The starting design was a 117-residue nanobody (VHH) modelled against a MarR family DNA-binding transcriptional regulator from Streptomycetaceae. It sat on a largely helical surface, touching it with all three CDR loops and part of the framework.

Target sequence: MTDRDPVDAAPQPPSALYNLALLQGELLARHRLSLYDCLILGALDAADGRAVPLVRLTAFLRESATRMASHLKSLEAAGLIERHRRDRDHRRVEVTLTAAGRAAFTDAEKAAQDRLRRGPVP

Starting nanobody sequence: EVQLVESGGGLVQPGRSLTLSCAASGFDFESFIMGWYRQAPGKQRELVAAIGSTSAAYADSVKGRFTISRDNAKNSIYLQMNSLRPEDTALYYCAALIRSGRGKRYWGQGTQVTVSS

Predicted complex (target, then binder):
């Protein structure tokens, strides 16, 4: 009696999700950033130093204000972003990228681009 | 335990240069963003420069004058401060910016830089 079915042992091609998981693993191991962190930092980097309203971030990432605030609190505690409360009649939160956040995102983006050049891994 | 030890501060005249050093231990140094912060009397602590694995970024007030670098073999970062001004007078802190788990920043004891005629 064999414990293997030849059809079950057939190799499966790498998927886009498999390669994305490998990228996230690399980002966490070498840069201590999740892919989701990189999306937040990337949106702030694209603003080129301008403050980004919280509502724009929640819309971009399709995330609730409560869950976004939790993510931002963690990033702020690490010094990668700053949150600012607008004092006008709207009481809105705005977010800026720090120099540390820019350095972190630049390194993460380079790692992602290098992986795209190499193509899918085994 | 994370340990960060700064050195190289002192009294210098305007226009002169200083190099600050920070030796780190107690964590996987290569994996973390490192930074230099400063705190002038009566002001909040502010980020001056930060360095990741290869990329560095600076506060606008020091661009072109200050250079951050890291040496992973020595678990150290450096801040080369050129063209010093009286406004650069502050207590300078080395920081490790740790993203793992809850985000956290670890601090050294600081080294004083005084720029005065």
């Amino acid at each position: 009696m064999t414990d293997r079915d030849p059809v079950d042992a057939a190799p499966q091609p790498p998927s886009a999700l498999y390669n994305l998981a490998l990228l996230q693993g690399e980002l966490l191991a070498r840069h201590r950033l999740s892919l989701y962190d990189c999306l937040i930092l990337g949106a702030l980097d694209a603003a080129d130093g301008r403050a980004v309203p919280l509502v724009r971030l929640t819309a971009f990432l399709r995330e609730s204000a409560t869950r976004m605030a939790s993510h931002l609190k963690s990033l702020e505690a690490a010094g990668l972003i700053e949150r600012h409360r607008r004092d006008r009649d709207h009481r809105r939160v705005e977010v800026t990228l720090t120099a540390a956040g820019r350095a972190a995102f630049t390194d993460a983006e380079k790692a992602a681009q290098d992986r795209l050049r190499r193509g899918p891994v085994p | 335990e994370v340990q960060l030890v700064e050195s190289g501060g002192g009294l210098v005249q305007p226009g002169r240069s200083l190099t600050l050093s920070c030796a780190a231990s107690g964590f996987d140094f290569e994996s973390f963003i490192m930074g230099w912060y400063r705190q002038a009397p009566g002001k909040q602590r502010e980020l001056v420069a930060a360095i990741g694995s290869t990329s560095a970024a600076y506060a606008d007030s020091v661009k072109g004058r200050f250079t951050i670098s890291r040496d992973n073999a020595k678990n150290s970062i450096y801040l080369q401060m050129n063209s010093l001004r009286p406004e650069d007078t502050a207590l300078y802190y080395c920081a490790a910016l740790i993203r793992s788990g809850r985000g956290k920043r670890y601090w050294g004891q600081g080294t004083q830089v005084t720029v005065s005629s």

All structures and binding effects were predicted by computation, and none was measured experimentally. Numbering is sequential along each chain rather than by an antibody scheme, and residues belong to the binder unless marked as the target's.

In CDR1, Asp28 formed a salt bridge with target Arg32, Ser31 and Phe32 lay against that arginine, and Ile33 met target Ala104. In CDR2, Ser53, Thr54 and Ser55 hydrogen-bonded to target Asp107 through backbone and side chains, while Ala50, Ala57 and framework Leu47 covered target Ala99 and Ala100. In CDR3, Arg99 reached target Asp37, and Arg105 lay across target Ala77, Ala78 and Gly79. Each candidate was made from, and compared with, the best design so far, called the parent.

With G52K+S53R in CDR2, predicted affinity fell sharply. Gly52 had lain just within reach of target Ala103 and Asp107, and Ser53 had hydrogen-bonded to the aspartate. The candidate could not be placed reliably on the target. Long side chains may have crowded this close approach despite their complementary charge, although neither substitution was tested alone.

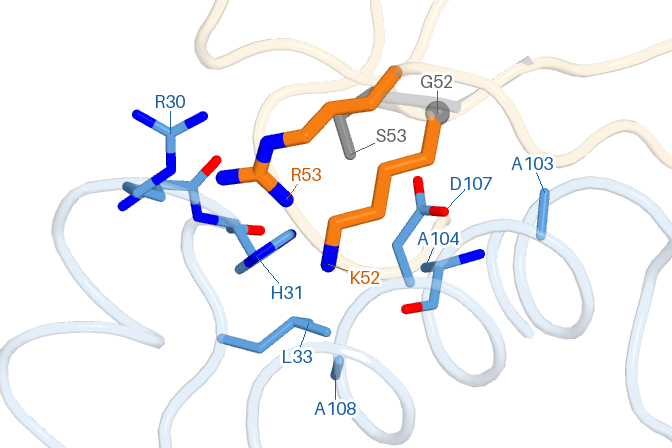
G52K+S53R laid onto the parent's pose near target Ala103 and Asp107, with old side chains gray, new ones orange and target residues blue. Here and below, any dashes link polar atoms that lie close in one sampled model; the text follows the consensus of the predictions, so the two can differ.

R99V+K104L in CDR3 scored above the starting design and became the parent. Arg99 had formed a salt bridge with target Asp37, hydrogen-bonded to target Ser74 and rested against target Arg32 and Leu75. Val99 instead nestled among target Leu33, Leu75, Ala78 and Leu80, and Ile33 gained contact with target Leu80. Position 104 only grazed the target with either residue. The contacts suggested that a compact hydrophobic group suited this leucine-rich patch better than a charged one, though the pair alone could not establish that.

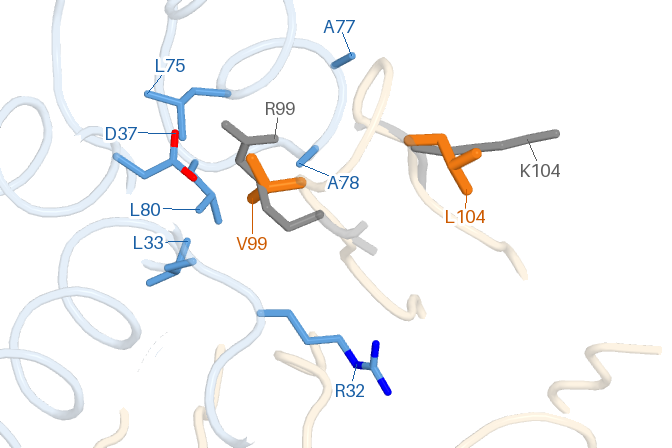
R99V+K104L with target Leu33, Asp37, Leu75, Ala78 and Leu80.

Computed binding went up with S100E, which was carried forward. Ser100 in CDR3 had made no lasting contact, whereas Glu100 lay against target Arg32 and formed a salt bridge with it. Glutamate probably supplied both the reach and the negative charge needed to engage this loop arginine.

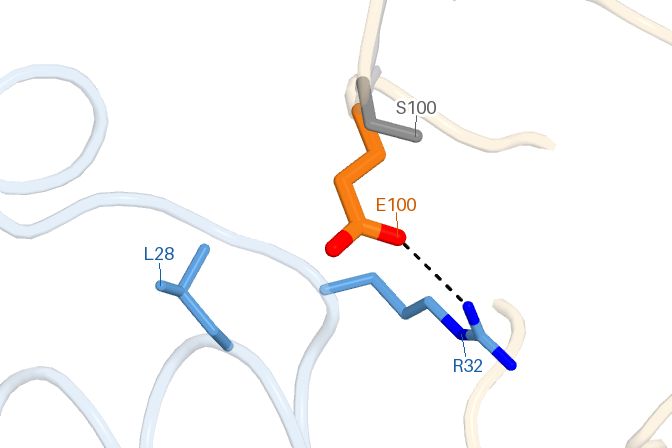
S100E beside target Leu28 and Arg32.

V99F scored far below the parent. Phe99 still touched target Leu33, Leu75 and Ala78, but it also pressed against the polar target residues Asp37 and Ser74, and both it and Ile33 lost contact with target Leu80. The ring was probably too large for the space that valine filled.

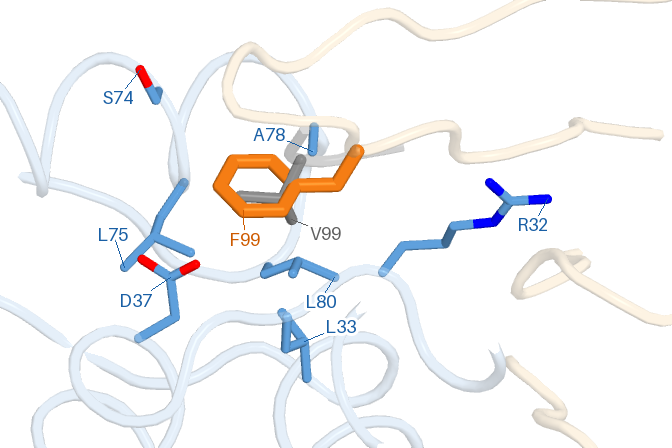
V99F among target Leu33, Asp37, Ser74, Leu75, Ala78 and Leu80.

The pair S55H+E100Y lowered predicted affinity greatly. In CDR2, His55 preserved the serine's hydrogen bonding to target Asp107 and its contact with target Thr106, and it extended to target Lys110. Tyr100 lay against target Leu28 and gave up the salt bridge with target Arg32. That lost charge pair was the more visible explanation, but a cost from the bulkier histidine could not be excluded.

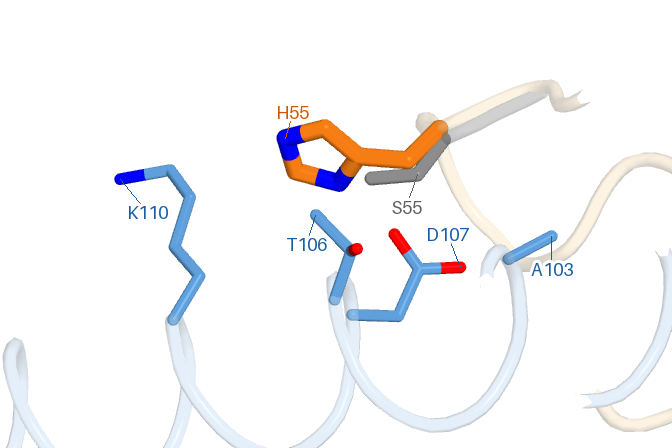
S55H with target Thr106, Asp107 and Lys110.

For S53K+L104V, computed binding went down steeply. In the parent, Ser53 had hydrogen-bonded to target Asp107, while Leu104 had only brushed target Ala77 and Ala78. No dependable binding geometry emerged for the candidate. As with G52K+S53R, a long basic residue had replaced Ser53, which suggested a need for the small hydroxyl side chain without isolating its effect.

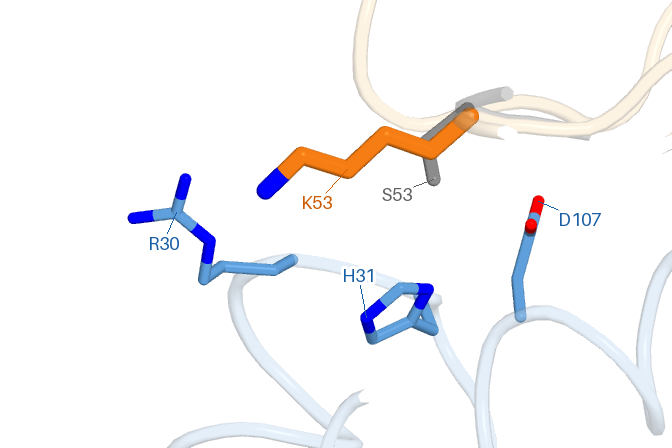
S53K laid onto the parent's pose near target Arg30, His31 and Asp107.

G52A left predicted affinity about the same, and the parent was retained. Where glycine had made only glancing contact, the added methyl group rested against target Asp107. This CDR2 position thus appeared to have room for a small side chain, with no evident benefit from it.

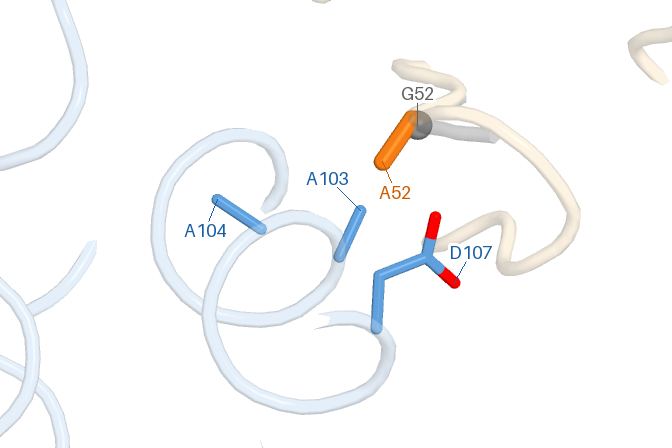
G52A next to target Ala103, Ala104 and Asp107.

Predicted affinity rose with L104K, which restored the starting residue and gave the new parent. Lysine, like leucine, only skimmed target Ala77 and Ala78, so the contacts did not explain the gain. A charged side chain may simply have suited a position at the edge of the interface. The result also pointed to Val99 as the source of the earlier improvement from R99V+K104L.

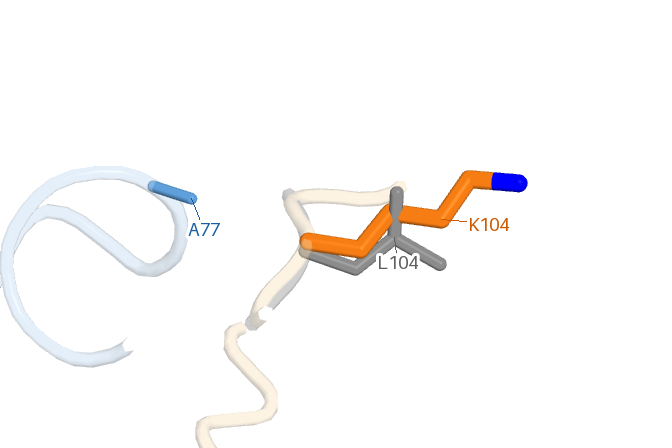
L104K near target Ala77.

R105L in CDR3 scored far below this parent. Arg105 had hydrogen-bonded to the backbone of target Ala77 and lain over target Ala78 and Gly79, where a helix gives way to a loop. The leucine candidate had no reliably modelled position. Helix ends of this kind expose carbonyl oxygens, which arginine can bind and a leucine side chain cannot, so an anchor was probably lost.

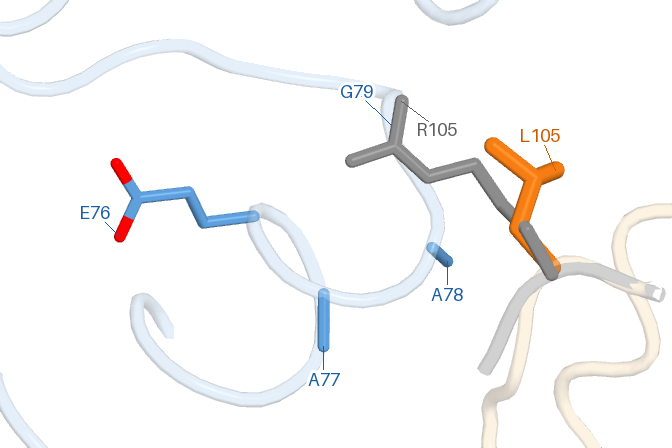
R105L laid onto the parent's pose beside target Ala77, Ala78 and Gly79.

Computed binding was essentially unchanged by T54K, which was not adopted. Lys54 lost the threonine's side-chain hydrogen bond to target Asp107 but kept the one from the backbone. The hydroxyl therefore seemed dispensable at this CDR2 position, although a positive charge near the aspartate may have offset its loss.

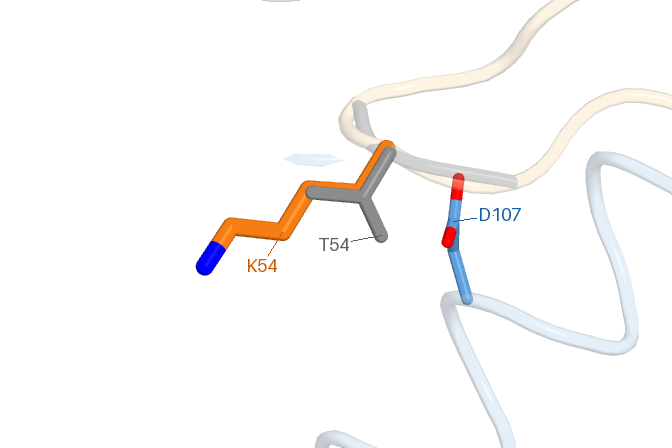
T54K with target Asp107.

Combining E100Y+R102Y in CDR3 produced a large fall in predicted affinity. Tyr100 scarcely reached target Arg32, and the salt bridge was gone. Arg102 had lightly touched target Lys73, Ser74 and Ala77, whereas Tyr102 brushed only the serine. Elsewhere, Ser31 lost contact with target Arg30, and Gly101 lost its backbone hydrogen bond to target Ser74. Removal of Glu100 was again a plausible cause, but its share could not be separated.

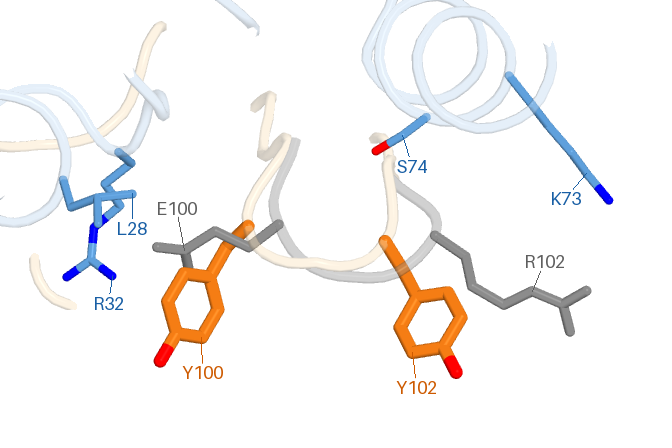
E100Y+R102Y with target Leu28, Arg32, Lys73 and Ser74.

I98T scored level with the parent, which stayed in place. Ile98 in CDR3 had only grazed target Ala78, and Thr98 made similarly faint contact with target Arg32 and Ala78. Leu97 drew away from target Leu80, and Val99 from target Leu33 and Ala78, and it was unclear why these losses carried no evident cost. The side chain at position 98 itself appeared to contribute little.

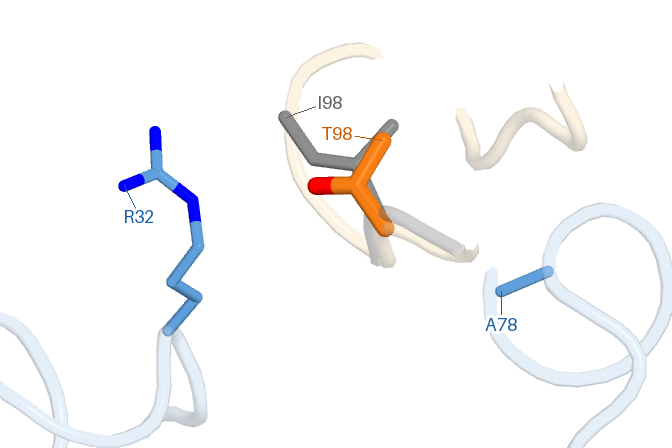
I98T near target Arg32 and Ala78.

With E100L, computed binding went down. Leu100 lay against target Leu28, Arg32 and Leu33 but could not form the glutamate's salt bridge, and Ser31 lost contact with target Arg30. This single substitution indicated that broader hydrophobic contact did not make up for the negative charge, in keeping with the serine and tyrosine variants.

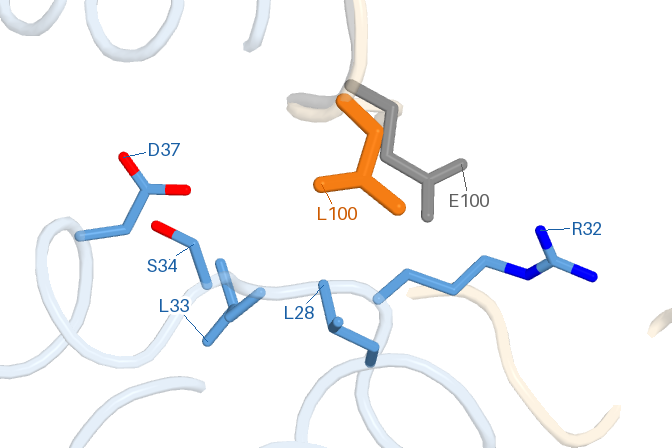
E100L among target Leu28, Arg32 and Leu33.

R102S made no appreciable difference to predicted affinity and was not kept. Arginine and serine both sat at the fringe of target Lys73, Ser74 and Ala77. Neither length nor positive charge appeared necessary at this binder position.

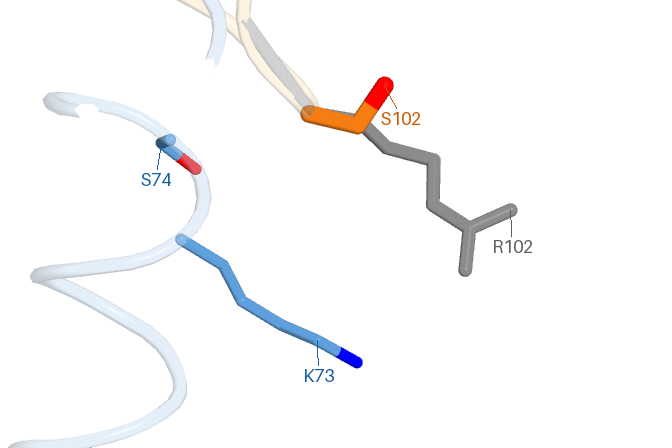
R102S beside target Lys73 and Ser74.

The CDR1 candidate D28L+S31Q scored below the parent. Asp28 had only a marginal contact with target Arg32 in that parent, and Leu28 had no persistent partner. Gln31 kept the serine's packing and hydrogen bonding with target Arg32, and it exchanged contact with target Arg30 for a hydrogen bond to the backbone of target Ala29. Either the removal of negative charge near the arginine or the altered fit at position 31 could have been responsible.

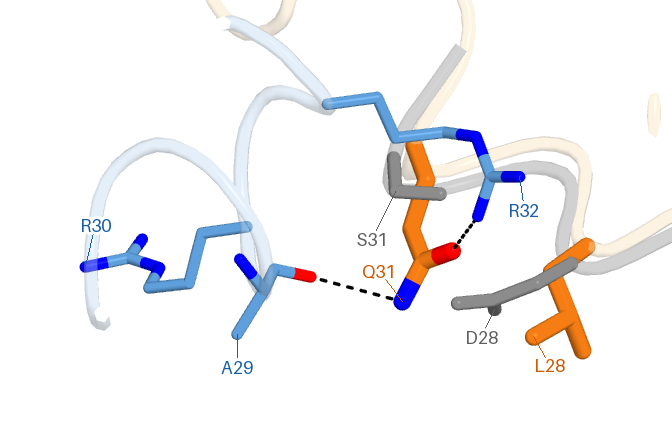
D28L+S31Q with target Ala29, Arg30 and Arg32.

Computed binding held steady with F32Y, and the parent was unchanged. Either aromatic ring in CDR1 lay against target Arg32, and the added hydroxyl found no partner on the target. Val99 lost contact with target Ser74 without apparent penalty. Both rings offer a flat face that suits arginine, which may explain their equivalence.

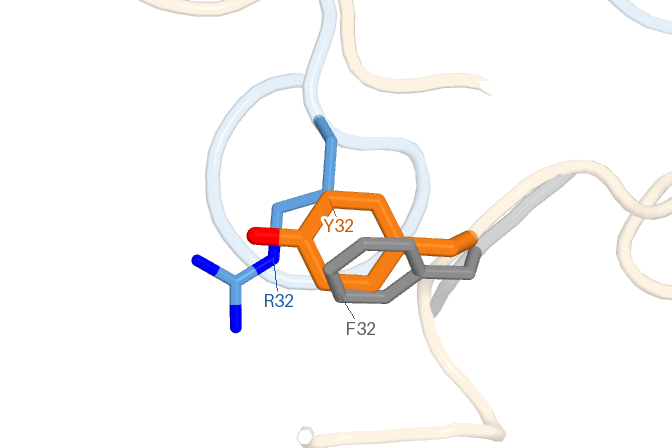
F32Y against target Arg32.

Predicted affinity fell markedly with V99N. Val99 had contacted target Leu33, Ser74, Leu75 and Ala78. Asn99 hydrogen-bonded to target Asp37 and Ser74 and still touched the alanine, but it left the leucines. Ser31 and Leu97 also lost contact with target Arg30 and Leu80, respectively, and the backbone hydrogen bond to target Ser74 passed from Gly101 to Gly103. As with arginine here, polar bonds seemed a poor exchange for snug hydrophobic packing.

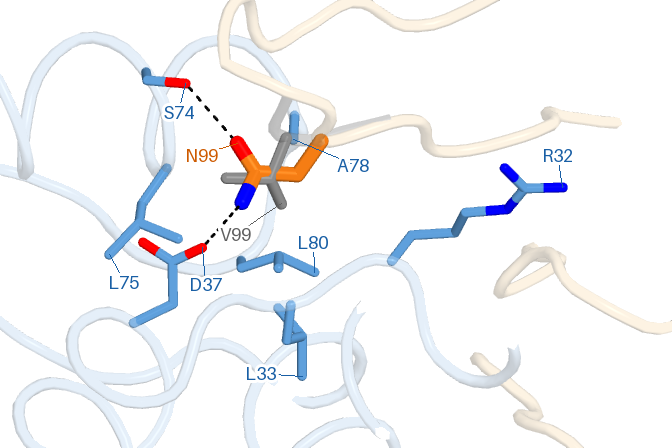
V99N among target Leu33, Asp37, Ser74, Leu75 and Ala78.

G103V in CDR3 sent computed binding far down. Gly103 had made only light contact with target Ser74, Ala77 and Ala78, and no trustworthy complex was obtained with valine. Glycine may have allowed a loop conformation or a close approach to the helix that a branched side chain prevented.

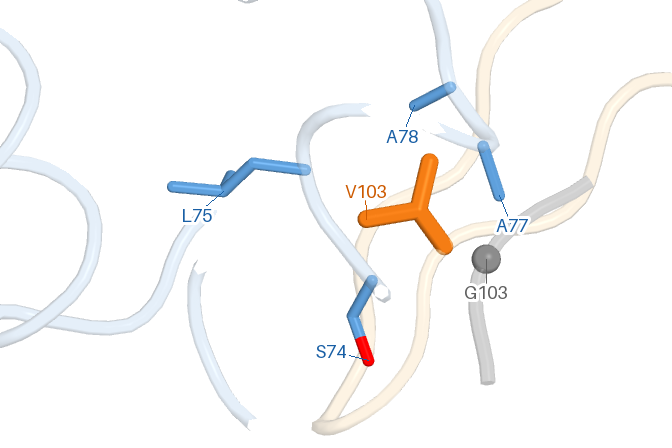
G103V laid onto the parent's pose near target Ser74, Ala77 and Ala78.

The best design overall was the parent established by L104K. It differed from the start only by R99V+S100E, scored far above it in predicted binding and had a confidently modelled interface.

Final nanobody sequence: EVQLVESGGGLVQPGRSLTLSCAASGFDFESFIMGWYRQAPGKQRELVAAIGSTSAAYADSVKGRFTISRDNAKNSIYLQMNSLRPEDTALYYCAALIVEGRGKRYWGQGTQVTVSS

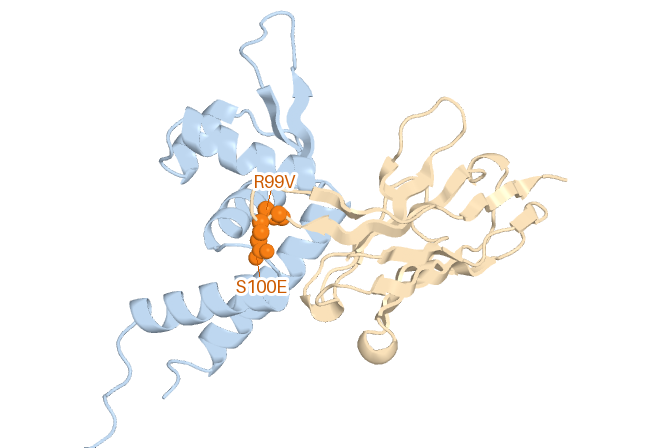
The whole final complex, with the target pale blue, the binder pale orange and the side chains of R99V+S100E as orange spheres.

Taken together, the predictions favored a compact hydrophobic residue at binder position 99, facing target Leu33, Leu75 and Ala78, and glutamate at position 100 to pair with target Arg32. That arginine was also held by Ser31 and by an aromatic ring at position 32, either phenylalanine or tyrosine. They further favored glycine at 103, lysine over leucine at 104, and arginine at 105 against the backbone of target Ala77. Binder positions 53 to 55 supplied hydrogen bonds to target Asp107, with serine the safest choice at 53 and 55, although those two were varied only in pairs of substitutions. Alanine at 52, lysine at 54, threonine at 98 and serine at 102 were tolerated without gain. The predictions argued against bulky or polar residues at 99, loss of the negative charge at 100, valine at 103, leucine at 105 and, less certainly, long basic side chains at 52 and 53.